The starting design is an 89-residue minibinder against a HicA family toxin from Sphingobacterium, part of a type II toxin-antitoxin system.

Target: MISFTQYNLDKIESLFNDLGYKVRYEKGNFKTGACVIQNSKVIVVNRFSNLEIKILSLIQLLKDFDLEKGQLDEKQHIFFKSLIKITV

Starting design: NEEKLNKKLKEILFEHIRKINKKMSKEEAAKLADGFEPVNGKNDEKSDQLLARFLIVALRKILGGEKFDEEKIRKKLLEEIKKVRKELQ

This is the structural model for those sequences.
């Protein structure tokens, strides 16, 4: 079970970085989403969301990615599984 | 459909690049705009706001520190996105 801490947000960001995404916190009233811009993969997170919502929205985005086998190494896969276990 | 929307978003990005950076050639602006590939979901207000934010992030990256009024342009982009979605219905 993951707690909603800055430490765990940082770990989730690191997982996205390892997948080739840069995580950016932006102002606005939008859902977290992904885009490719100039060959850069970017995730945009709502800066005004509290820590719990930031973490949960990133977990949901990660689940929606439908990751292919082999995109994650063993450590990352274990962490990924612990993340999706938390969200209903 | 989503591919048609993405083509229209590239056109919107192209036009804004050229308005802000008048020294950039048409060909260079078109190439940079073509590198914009959003992954979007449902057709709703929060999705349109996300697309407008993506376009702002793209403009920042493409224009390399050239200043523009991000909120004024974001509001305009949101309106243009809504128009495109209507046209694609």
């Amino acid at each position: 079970m993951i707690s909603f801490t800055q430490y765990n947000l940082d770990k989730i960001e690191s997982l996205f970085n390892d997948l080739g995404y840069k995580v950016r916190y932006e102002k606005g009233n939008f859902k977290t989403g992904a885009c490719v811009i100039q060959n850069s993969k970017v995730i945009v997170v709502n800066r005004f969301s509290n820590l719990e919502i930031k973490i949960l929205s990133l977990i949901q985005l990660l689940k929606d990615f439908d990751l292919e086998k082999g995109q994650l190494d063993e450590k990352q896969h274990i962490f990924f599984k612990s993340l999706i276990k938390i969200t209903v | 459909n989503e591919e048609k929307l993405n083509k229209k978003l590239k056109e919107i990005l192209f036009e804004h690049i050229r308005k802000i950076n008048k020294k950039m050639s048409k060909e260079e602006a078109a190439k940079l705009a073509d590198g914009f590939e959003p992954v979007n979901g449902k057709n709703d207000e929060k999705s349109d706001q996300l697309l407008a934010r993506f376009l702002i992030v793209a403009l920042r990256k493409i224009l390399g520190g050239e200043k523009f009024d991000e909120e004024k342009i974001r509001k305009k982009l949101l309106e243009e996105i809504k128009k495109v979605r209507k046209e694609l219905q």

The binder runs a short strand alongside the target, with backbone hydrogen bonds from its G35, E37 and V39 to target Q38, V36 and A34. Its third helix lays L50, F54, V57 and A58 across the target surface from F30 to I37, while binder R53 and R60 form salt bridges with target E26.

All structures and binding effects here are computed estimates, with no experimental test behind them. Each variant mutates the parent sequence, the best binder so far.

## Variant 1: K46Y and F54D

What happens with tyrosine in a loop and aspartate in helix 3?

Prediction: Binding is greatly reduced. Binder K46 lies against target F30 and K31, and binder F54 covers target G33, A34, C35 and V44. The variant cannot be placed reliably. Burying a charge on that nonpolar patch is a likely cost, though either mutation could contribute.

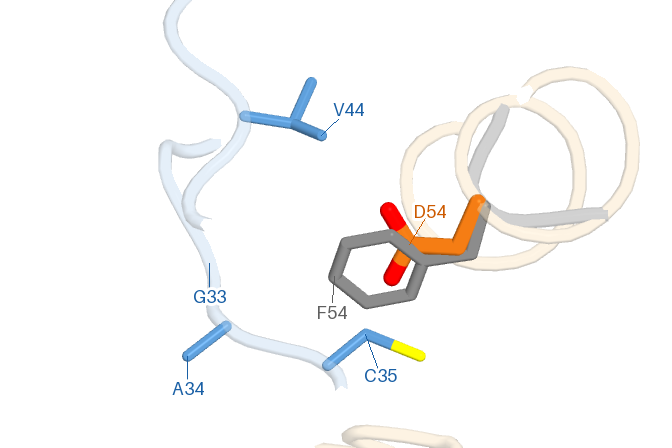
F54D overlaid on the parent's pose near target G33, A34, C35 and V44, with the old side chain gray, the new one orange and the target blue. Only one of the repeated predictions is pictured each time, with dashes for its possible hydrogen bonds; a bond that most other predictions lack is treated as absent in the text.

## Variant 2: G35R and A58S

How do arginine and serine fare in place of two small residues?

Prediction: The effect is negative, and the binding mode becomes uncertain. Binder G35 makes a backbone hydrogen bond with target Q38, and binder A58 touches target I37. Arginine may crowd the first site, or a hydroxyl may suit the nonpolar second site poorly.

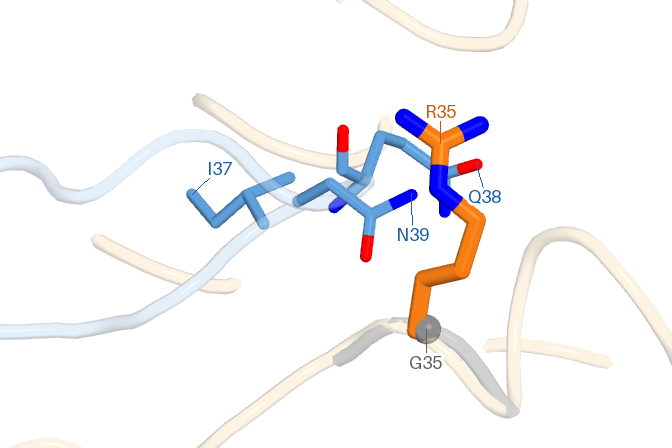
G35R overlaid on the parent's pose near target I37, Q38 and N39.

## Variant 3: G41R

What does replacing a loop glycine with arginine do?

Prediction: Binding is improved. Neither residue holds a steady contact with the target, though nearby binder V39 now touches target C35. The benefit may be indirect, through the shape of the loop. G41R enters the parent sequence.

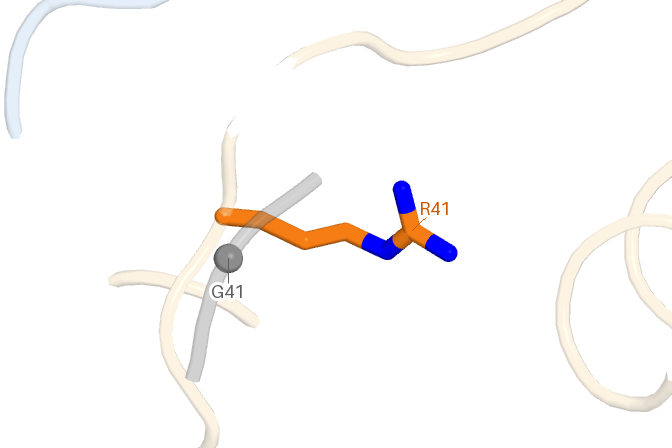
G41R, with no target residue close enough to be drawn.

## Variant 4: R53Q

Can glutamine stand in for arginine in helix 3?

Prediction: The variant scores below the parent. Binder R53 forms a salt bridge with target E26 and a hydrogen bond to the target's K27 backbone. Glutamine still meets target F30 and hydrogen-bonds to E26, but gives up both the charge pairing and the backbone bond, which probably explains the loss.

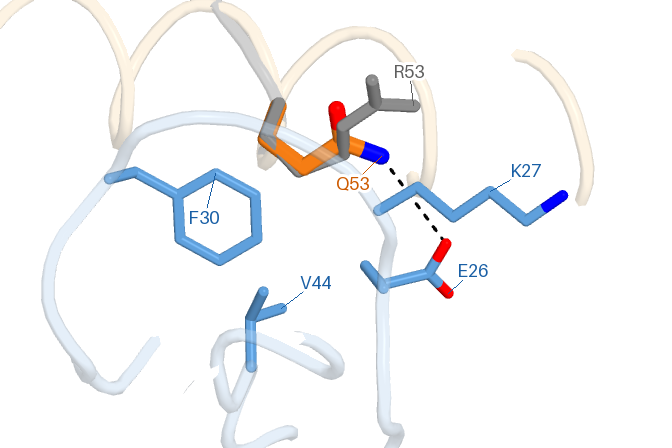
R53Q with target E26, K27, F30 and V44.

## Variant 5: F36I and F54L

What if two phenylalanines become aliphatic?

Prediction: A large loss follows, with no dependable pose. In the parent, binder F36 and F54 both touch target C35. The replacements are hydrophobic too, so size or shape may matter, but this pair cannot tell us at which site.

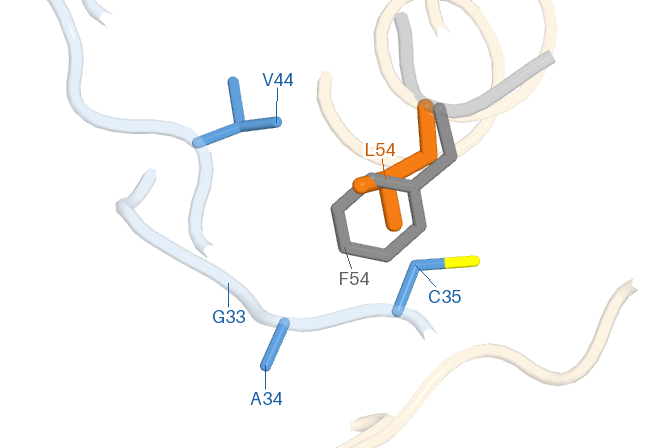
F54L with target G33, A34, C35 and V44.

## Variant 6: K42G

What comes of removing a loop lysine's side chain?

Prediction: Binding is reduced. Position 42 has no steady target contact before or after. Elsewhere, binder S47 gains a hydrogen bond to target K31, but binder F36 and V39 both lose touch with target C35. A more flexible loop may unsettle the neighboring strand.

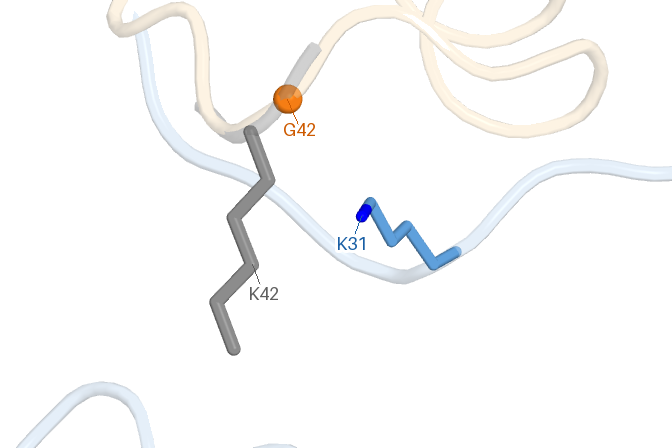
K42G with target K31.

## Variant 7: F36R and R53K

How does the binder respond to arginine in its strand and lysine in helix 3?

Prediction: The effect is strongly negative, and the placement is unreliable. F36R puts a charge where a ring meets target C35. R53K keeps the charge facing target E26 but has less reach and fewer hydrogen-bonding options. Their separate costs are unknown.

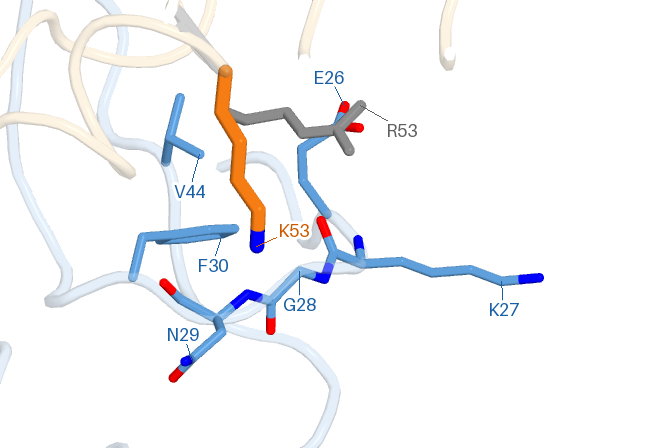
R53K overlaid on the parent's pose near target E26, K27, F30 and V44.

## Variant 8: V39I and D44K

What do an extra methyl group and a charge reversal in the loop bring?

Prediction: The gain is large. Binder I39 keeps valine's backbone bond to target A34 and its contacts with A34, C35 and F65, and also reaches target V36. Binder R41 now meets target D64. Position 44 makes no steady contact as either residue. Fuller nonpolar packing is a plausible cause, but the credit belongs to the pair, and both mutations join the parent sequence.

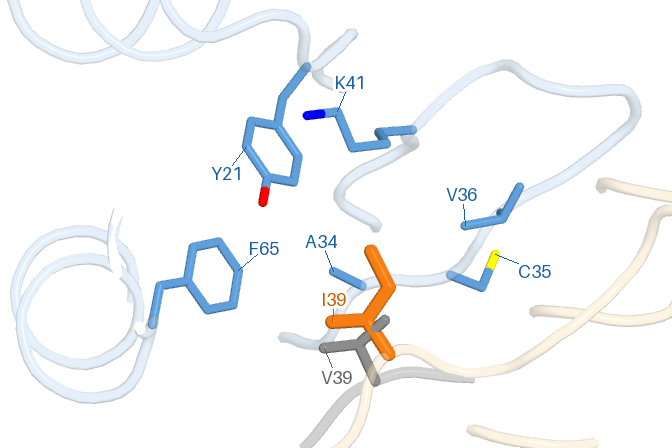
V39I with target Y21, A34, C35, V36, K41 and F65.

## Variant 9: R41L and K61N

What happens when two positive side chains turn neutral?

Prediction: Binding is reduced. Leucine keeps arginine's contacts with target D64 and F65 and adds target L61, but offers D64 no opposite charge. Asparagine removes a like-charge pairing with target K22, yet loses lysine's contact with target Q38, keeping only I37. Binder Q49 also leaves target N29. These losses apparently outweigh the benefits.

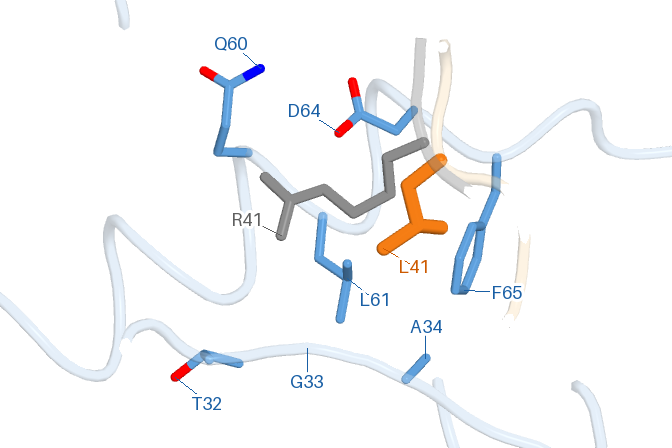
R41L with target residues including L61, D64 and F65.

## Variant 10: L32V and V57E

How do a shorter side chain in helix 2 and an acid in helix 3 fare?

Prediction: The variant scores far below the parent, and no clear pose emerges. Binder L32 rests against target Q38, and binder V57 against target E26 and I37. Glutamate could repel E26 and suit I37 poorly, while valine may fall short of Q38.

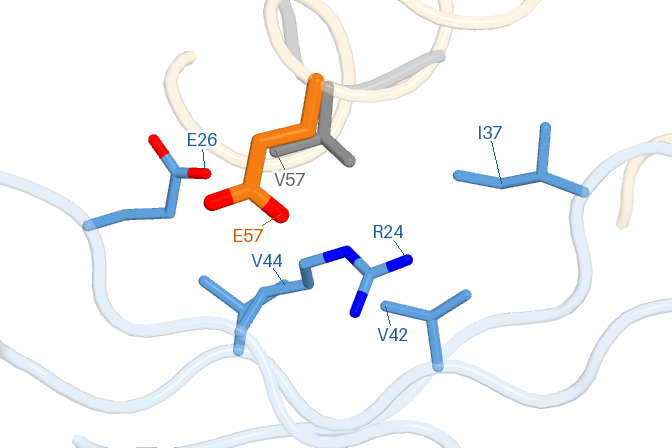
V57E overlaid on the parent's pose near target R24, E26, I37, V42 and V44.

## Variant 11: R41Q and F54L

What about glutamine in the loop with leucine in helix 3?

Prediction: Binding drops sharply, and the complex is poorly defined. R41Q removes the positive charge beside target D64, and F54L shrinks the cover over target G33 to C35. Both variants with F54L score far below their parents, but neither tests it alone.

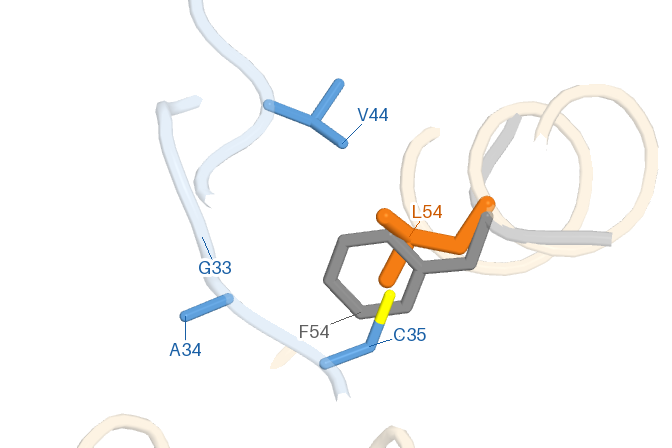
F54L overlaid on the parent's pose near target G33, A34, C35 and V44.

## Variant 12: L32I and A58V

What do two beta-branched residues do in the helices?

Prediction: A large loss results, without a trustworthy pose. Binder L32 and A58 contact target Q38 and I37, respectively. Branching next to the backbone tends to disfavor helices, and valine may be too bulky against I37, though neither explanation is isolated.

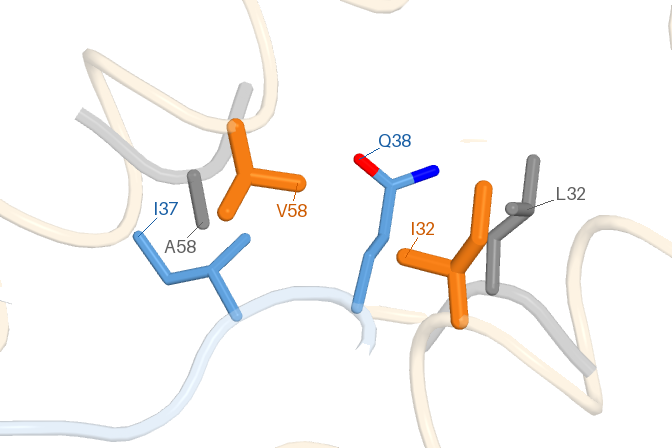
A58V and L32I overlaid on the parent's pose near target I37 and Q38.

## Variant 13: I39N and N43Q

How does the loop take an asparagine and a glutamine?

Prediction: The effect is strongly negative, and the docking is uncertain. Binder I39 nestles among target A34, C35, V36 and F65, whereas binder N43 has no steady contact. A polar amide in that nonpolar site is the likelier culprit.

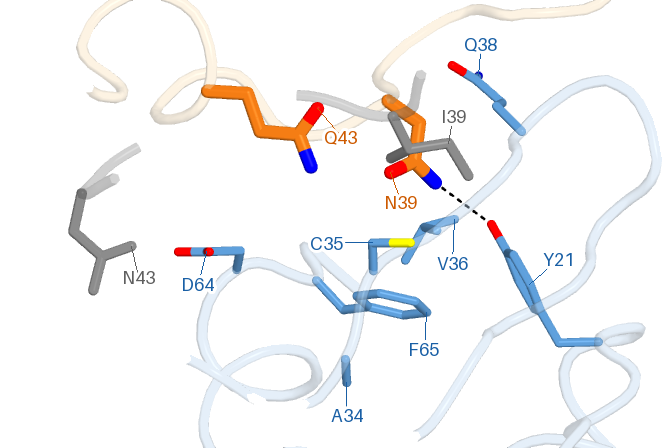
I39N and N43Q with target residues including A34, C35, V36 and F65.

## Variant 14: F54M

Can methionine take the place of the ring in helix 3?

Prediction: Binding is essentially unchanged. Methionine still covers target G33, A34 and C35, although the contact with target V44 goes, as does the salt bridge between binder R53 and target E26. A long, flexible nonpolar chain seems adequate here. The parent sequence keeps F54.

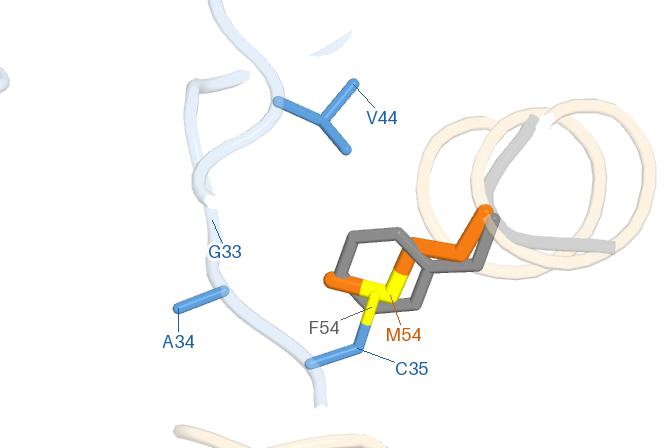
F54M with target G33, A34, C35 and V44.

## Variant 15: F36I

What does isoleucine in the strand do on its own?

Prediction: Binding is greatly reduced, and the model no longer settles on a pose. Binder F36 touches only target C35, which hardly explains so large an effect. The ring may also support the binder's own fold. This mutation could be enough to account for variant 5.

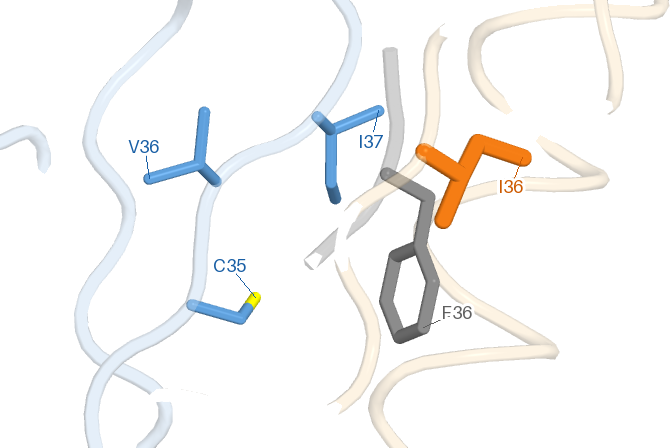
F36I with target C35, V36 and I37.

## Variant 16: K61M

What if a lysine in helix 3 becomes an uncharged chain of similar length?

Prediction: The variant scores far below the parent and has no reliable placement. Binder K61 lies along target I37 and Q38, near the like charge of target K22. Methionine should relieve that repulsion, so the parent's contacts do not explain the result.

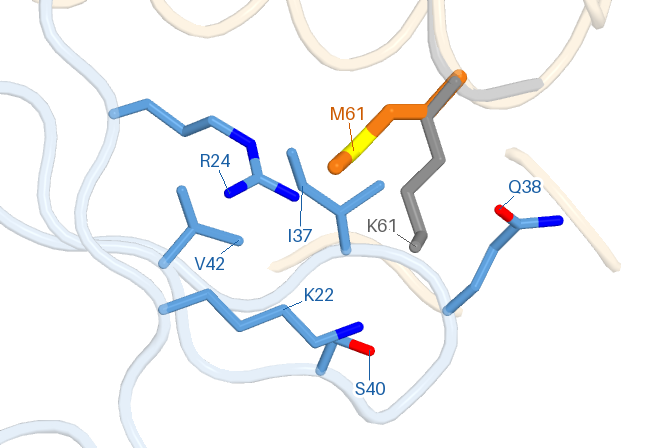
K61M overlaid on the parent's pose near target K22, I37 and Q38.

## Variant 17: F36I and L50F

What happens when the strand gives up a ring and helix 3 gains one?

Prediction: The loss is large, and the pose is again uncertain. Binder L50 fits against target F30 and G33, where phenylalanine might be crowded. But F36I alone already causes a large predicted loss, so we learn little about L50F.

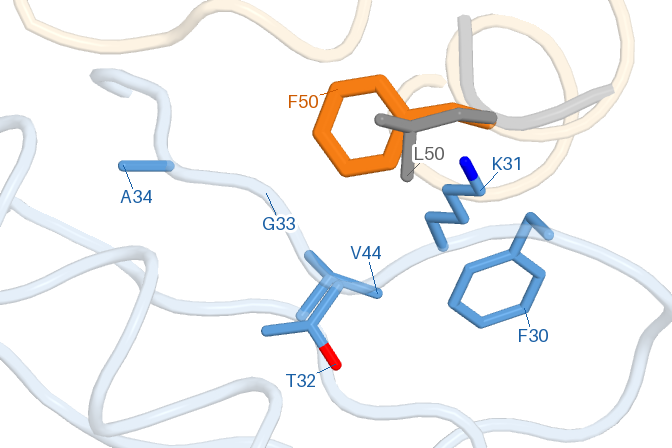
L50F with target residues including F30, G33 and V44.

## What this target wants

The best design is variant 8, which carries V39I, G41R and D44K and is predicted to bind far better than the starting design.

Final design: NEEKLNKKLKEILFEHIRKINKKMSKEEAAKLADGFEPINRKNKEKSDQLLARFLIVALRKILGGEKFDEEKIRKKLLEEIKKVRKELQ

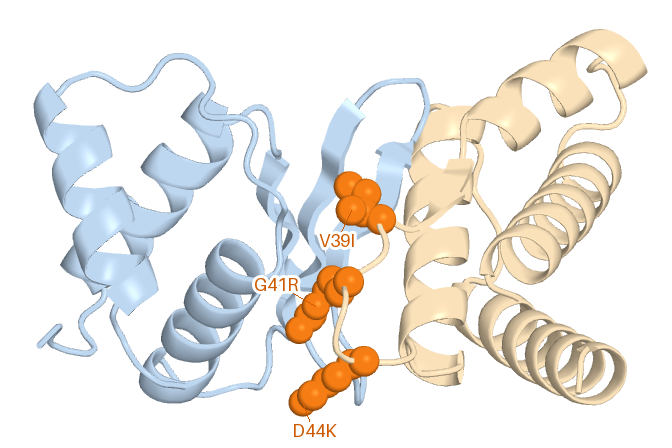
The final complex, with the target pale blue, the binder pale orange and the side chains that differ from the start as orange spheres.

The predictions favor a binder that pairs its backbone with target A34, V36 and Q38 through positions 39, 37 and 35, and covers the surface around target C35 with nonpolar side chains. That means phenylalanine at binder position 36, isoleucine at 39 (gained together with K44), and phenylalanine or methionine at 54. Binder L32, L50, V57 and a small A58 complete the packing, though they were changed only in pairs.

Around this core, the predictions favor positive side chains on the binder: arginine at 53 facing target E26, supported by R60, arginine at 41 beside target D64 and F65, and lysine at 61 despite nearby target K22.

The clearest things to avoid are the binder mutations F36I, K42G, R53Q and K61M, each a predicted loss on its own. The paired variants also argue, less directly, against polar or acidic residues at 39, 54 and 57 and against added bulk at 35 and 58.